# Editing a minibinder against an Olsenella porci DUF5648 protein

The target was a DUF5648 domain-containing protein from Olsenella porci, possibly just one domain of it.

Target sequence: MFRLYNPNSGEHFYTNNAAERDHLVSVGWKSEGTGWTAPKTSKTPVYRLYNPNAGDHHYTTSAYERDSLVKAGWRDEGIGWYSDDAKGAPVYREYNPNATSGAHNFTTNKAEDEHLASVGWNQEGIAWYGVKR

Starting 82-residue minibinder: METAREFFRRYGFERFFREILGDEGYEELVRELREAFKSLNSELAREFARLLSALHDAILFNGVSPLEVAKDFFEHKAREAQ

The predicted pose of the binder on its target:
């Protein structure tokens, strides 16, 4: 899984698609490397949604979050990847209530998770799992 | 048992909702959720907080009501329990 950062908006984008990564780099995003390894399939899909009003994405294993976002005008972009059902490597979710864009971050790095908390983000726990490192 | 006010403070929503709803609107939100929060467990609380944060932009810019989001969430969870 690749993480990209938009230095102009503060948004992070997550994809396993190298063409999406390369396109975003070509338009000014910074590749932050591989964040975690996703299994090819599992019983736990991670859905990707796109907000056409903000130009931002959200990622969740919750079908209820997905449906609620669709009701609010987000586009369902289907399954982006799968969570590891063996719960190998936790991916932490953080929320910035002060954001005007890029309100969420996802990381396997617990030190990053704790640093974001120290600067005003709210830790929301584990979003999904990557394959154990 | 965690109250709605304690929950919004813990998950970082109090300031955000006071800005959106005004102080009186925020107090009304807290009051309206009093009964729903009596049956809130830690797993349900985490799920609700994540729903609210996922809808951050919709609440901020598109007129989505936090109270209506909460009512829909708790009604949905009540139906799942049946």
């Amino acid at each position: 899984m690749f993480r990209l950062y938009n230095p102009n908006s503060g948004e992070h984008f997550y994809t396993n698609n190298a063409a999406e990564r390369d396109h975003l780099v070509s338009v000014g995003w910074k590749s932050e490397g591989t964040g975690w390894t996703a299994p090819k399939t599992s019983k736990t899909p991670v859905y990707r949604l796109y907000n056409p009003n903000a130009g931002d994405h959200h990622y969740t294993t919750s079908a209820y979050e997905r449906d609620s976002l669709v009701k609010a005008g987000w586009r369902d972009e289907g399954i982006g990847w799968y969570s590891d059902d063996a719960k190998g490597a936790p991916v932490y979710r953080e929320y910035n209530p002060n954001a005007t864009s890029g309100a969420h971050n996802f990381t396997t790095n617990k030190a990053e998770d704790e640093h974001l908390a120290s600067v005003g983000w709210n830790q929301e726990g584990i979003a999904w799992y990557g394959v154990k490192r | 048992m965690e109250t709605a006010r304690e929950f919004f403070r813990r998950y970082g929503f109090e300031r955000f909702f006071r800005e959106i709803l005004g102080d009186e609107g925020y107090e009304e939100l807290v009051r309206e959720l009093r009964e729903a929060f009596k049956s809130l467990n830690s797993e349900l609380a985490r799920e609700f907080a994540r729903l609210l944060s996922a809808l951050h932009d919709a609440i901020l810019f598109n007129g989505v009501s936090p109270l209506e989001v909460a009512k829909d969430f708790f009604e949905h969870k009540a139906r799942e329990a049946q």

The binder lay against the target mainly through helix 4. Its R50 and S53 met target R93 and E124, its H56 sat against target Y95, and its L51, A54 and L55 together covered target H58, Y64, E65 and L69. Helix 5 also leaned on target Y64.

All structures and outcomes here were computed, and none was tested experimentally. Each mutant was built on and compared with the template, the best design up to that point.

## Mutant 1

A to Y at position 54 decreased predicted affinity. The alanine had nestled against target H58 and L69. No reliable pose emerged, but a ring was probably too bulky there.

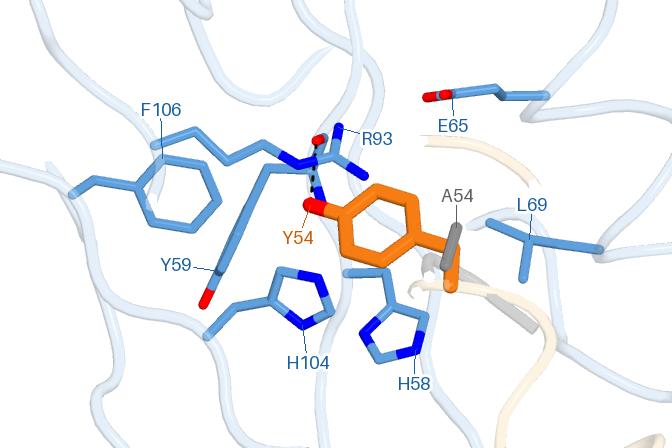
A to Y at position 54 near target H58 and L69, with the old side chain gray, the new one orange and target residues blue. Throughout, dashed lines are the polar contacts of just the one model drawn; some don't hold up in repeat predictions, and the text doesn't count them.

## Mutant 2

Predicted affinity fell with S to L at position 53. The serine had hydrogen-bonded to target R93, H104 and E124. The mutant's placement was uncertain, but leucine lacks the hydroxyl that suited this polar cluster.

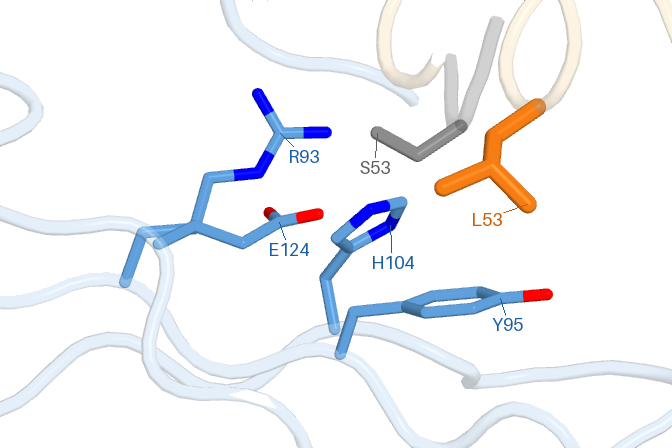
S to L at position 53, with target R93, H104 and E124.

## Mutant 3

R to W at position 46 and R to N at position 50 together lowered predicted affinity. Binder R46 had only grazed target E124, whereas R50 had rested on R93 and E124. Without a trustworthy pose, neither edit could be singled out.

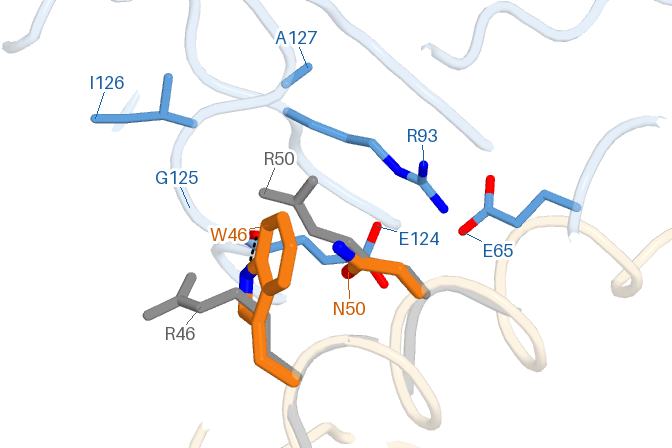
R to W at position 46 and R to N at position 50, near target R93 and E124.

## Mutant 4

R to P at position 50 reduced predicted affinity, and the binder found no convincing placement. Proline probably strained helix 4 while forfeiting arginine's hydrogen bonds to the backbone of target E124 and I126.

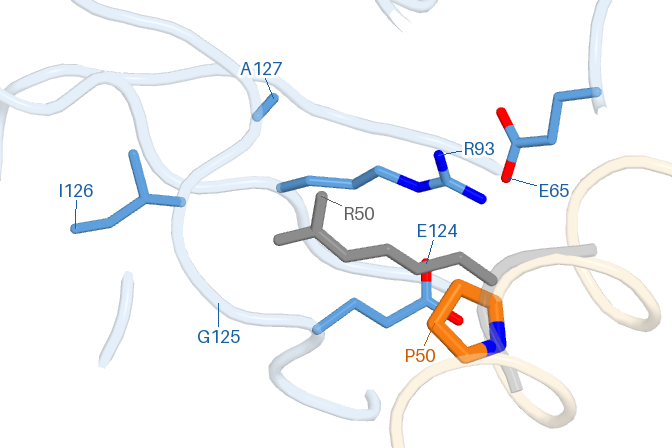
R to P at position 50, with target R93, E124 and I126.

## Mutant 5

With L to F at position 51 and A to Y at position 54, predicted affinity decreased. The leucine had lain on target Y64 and E65. The pose was unresolved, and since the tyrosine edit had been unfavorable alone, phenylalanine's effect remained unknown.

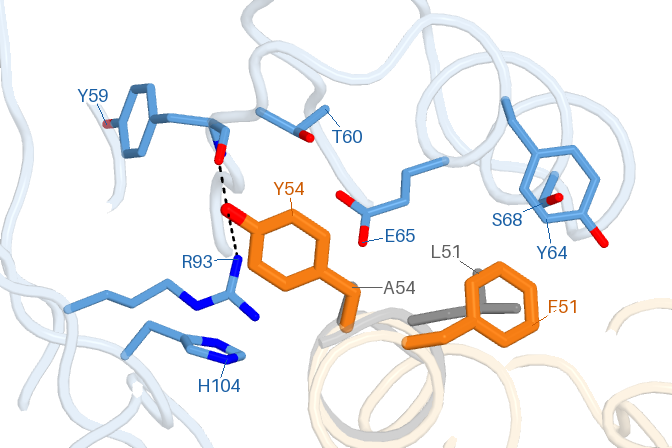
L to F at position 51 and A to Y at position 54, near target Y64 and E65.

## Mutant 6

L to H at position 51 and D to E at position 57 increased predicted affinity, and both were carried forward. The histidine kept target Y64 but released E65. The aspartate had offered only a like charge near target D56. Glutamate stayed near that charge, but also packed against target A54 and W74 and hydrogen-bonded to the G102 backbone. Its extra reach plausibly helped, though the edits were not separated.

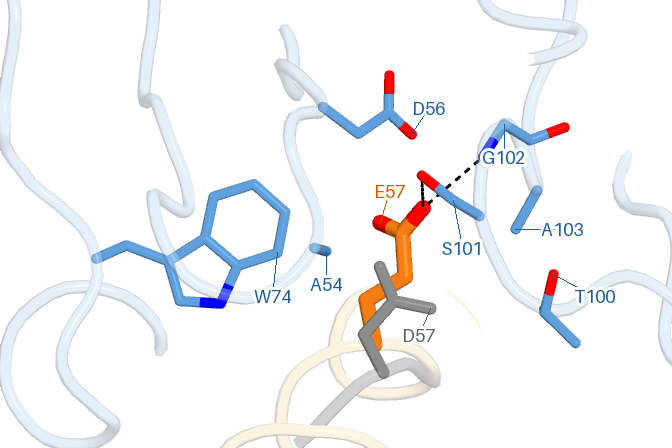
D to E at position 57, with target A54, D56, W74 and G102.

## Mutant 7

Predicted affinity rose with L to R at position 60, which joined the template. Leucine had simply rested on target T100. Arginine preserved that contact and added hydrogen bonds to the backbone of target A99 and T100, suggesting that this loop rewarded a long donor.

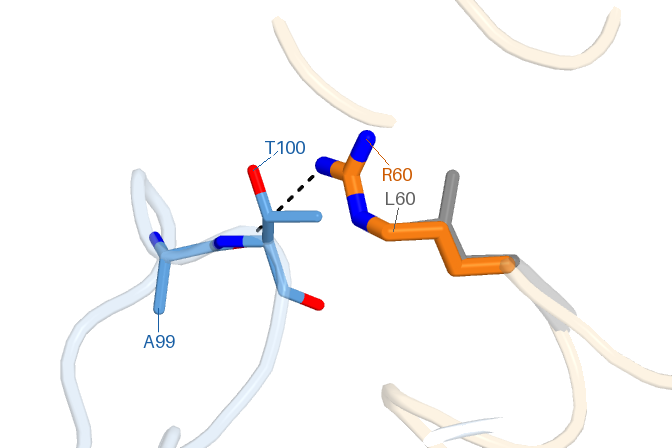
L to R at position 60, with target A99 and T100.

## Mutant 8

F to L at position 16 and R to S at position 50 sharply decreased predicted affinity. Position 16 was marginal to the interface before and after. Serine retained the main-chain hydrogen bond to target R93 but lost arginine's packing and its bond to the E124 backbone, the likelier source of the drop.

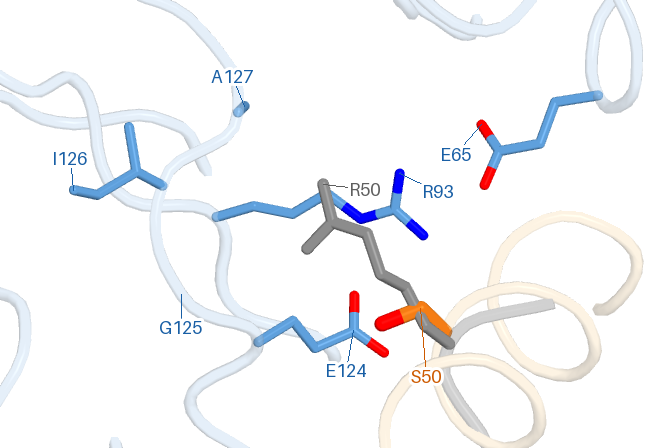
R to S at position 50, with target R93 and E124.

## Mutant 9

Y to F at position 11, A to I at position 54, E to P at position 57 and N to R at position 62 caused a large decrease in predicted affinity. No dependable pose remained. Proline within helix 4 was an obvious suspect, but binder N62 had also hydrogen-bonded to target N51, N53 and A72.

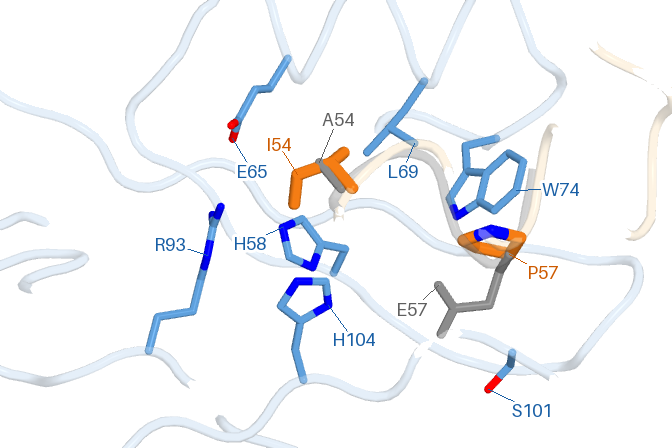
A to I at position 54 and E to P at position 57, near target E65 and W74.

## Mutant 10

Predicted affinity dropped steeply with R to Q at position 50 and E to H at position 57. The complex was too uncertain to interpret, but both edits removed side chains that had gripped target backbone, at E124 and at G102 and A103 respectively.

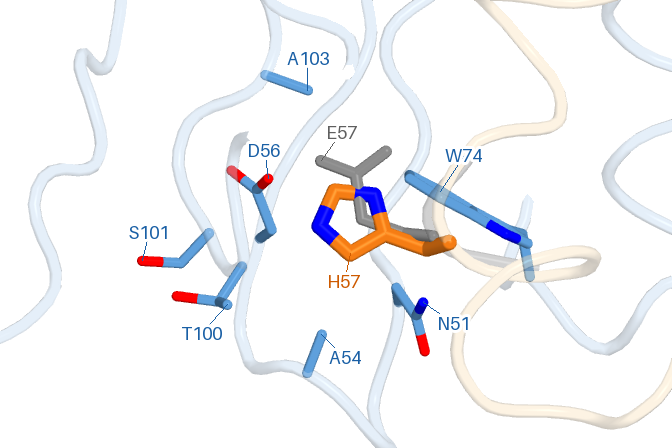
E to H at position 57, with target D56, W74 and A103.

## Mutant 11

Y to K at position 11 and L to H at position 55 raised predicted affinity, giving a new template. Lysine kept the main-chain hydrogen bond to target N122. Histidine covered target L69, as leucine had, and added a hydrogen bond to S68. That may have helped, although bonds to target N51, A99 and G102 lapsed elsewhere.

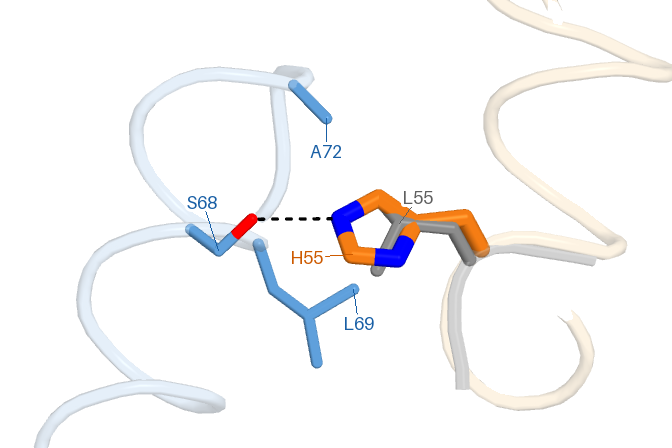
L to H at position 55, with target S68 and L69.

## Mutant 12

G to N at position 12, A to L at position 54, H to I at position 55 and H to Y at position 76 greatly reduced predicted affinity. Asparagine gained a hydrogen bond to target N122, leucine reached H58 and L69, and tyrosine stayed on Y64. Isoleucine, however, gave up the bond to target S68, while binder S53 and H56 lost theirs to target R93 and Y95. Added bulk may have displaced helix 4.

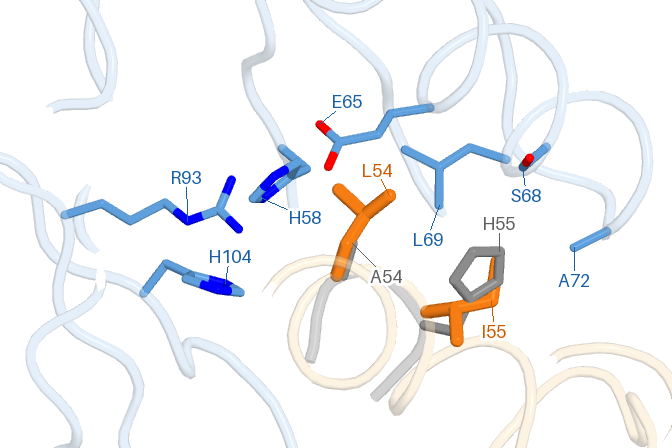
A to L at position 54 and H to I at position 55, with target H58, S68 and L69.

## Mutant 13

A large fall in predicted affinity followed G to S at position 12, A to V at position 49, H to Y at position 55 and H to S at position 56. The first two sites had been peripheral, whereas the histidines had bonded to target S68, Y95 and A99. Their removal was the likelier cause, though no credible pose was available.

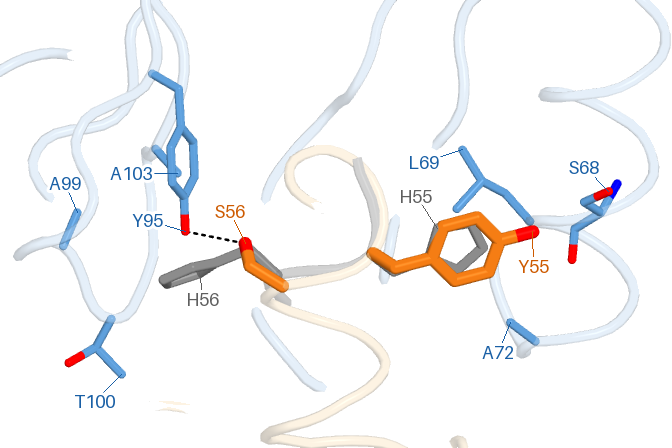
H to Y at position 55 and H to S at position 56, near target S68 and Y95.

## Mutant 14

F to V at position 13, L to M at position 40, A to S at position 45 and F to Y at position 61 increased predicted affinity, and all entered the template. Valine still touched target Y95, and positions 40 and 45 made no lasting target contact. Tyrosine kept phenylalanine's packing on target N53, A54 and T100, lost S101, and hydrogen-bonded to the T100 backbone. Binder E57 and R60 also regained bonds to that loop. The new hydroxyl was a plausible contributor but was never tested alone.

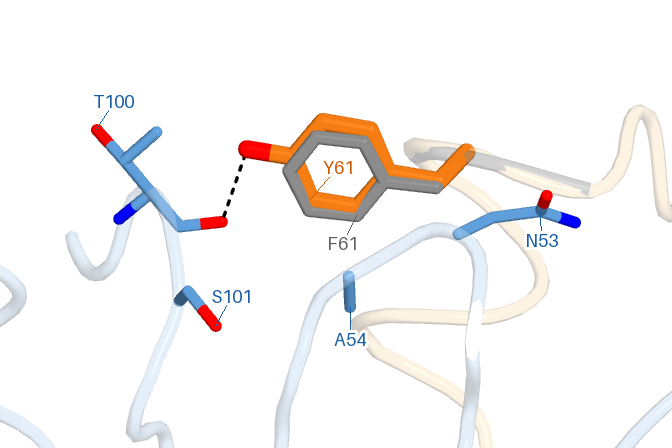
F to Y at position 61, with target N53, A54 and T100.

## Mutant 15

H to W at position 56 and V to Y at position 64 lowered predicted affinity substantially. Tyrosine touched target A72, as valine had. Tryptophan spread along the target's A99 to A103 loop but lacked histidine's hydrogen bonds to Y95 and A99, and binder E57 lost its own bonds to the loop. Broader packing apparently could not replace them.

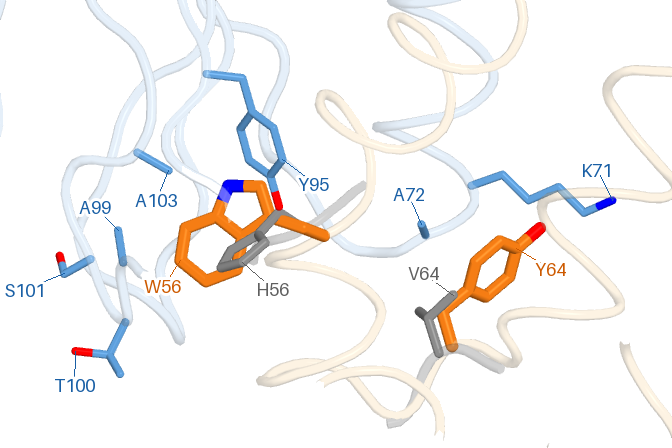
H to W at position 56 and V to Y at position 64, with target A72, Y95 and A99.

## Mutant 16

E to Q at position 57 produced a steep decrease in predicted affinity. Glutamine removed the like charge beside target D56 and even hydrogen-bonded to it, but lost the bonds to the G102 and A103 backbone. A carboxylate accepting bonds from backbone amides was probably worth more than relieving the repulsion.

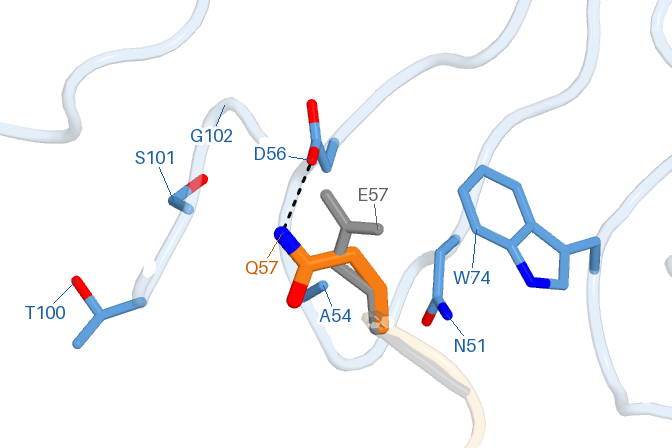
E to Q at position 57, with target D56, W74 and G102.

## What the target wants

The best design was mutant 14, which also carried the edits of mutants 6, 7 and 11. Its interface was confidently modelled, with predicted affinity far above the start.

Final sequence: METAREFFRRKGVERFFREILGDEGYEELVRELREAFKSMNSELSREFARHLSAHHEAIRYNGVSPLEVAKDFFEHKAREAQ

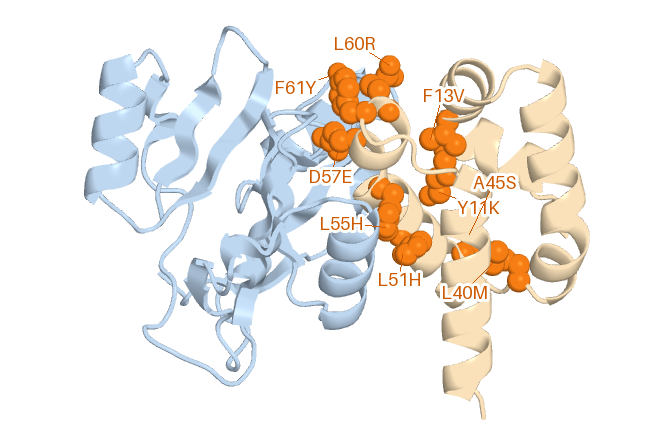
The final complex, with the target pale blue, the binder pale orange and side chains that differ from the start as orange spheres.

The predictions favored a helix 4 that combined packing with hydrogen bonds, especially to the backbone of the target's A99 to A103 loop. Single edits supported a long acidic residue at binder position 57 and a long donor at 60. They also supported keeping a small hydroxyl at 53 for target R93, H104 and E124, and a small residue at 54. Grouped edits pointed, less firmly, to arginine at 50, histidines at 51, 55 and 56, and tyrosine at 61.

The predictions argued against proline in helix 4, bulk at binder positions 53, 54 or 56, shortening R50, and neutralizing E57 merely because it sat near target D56.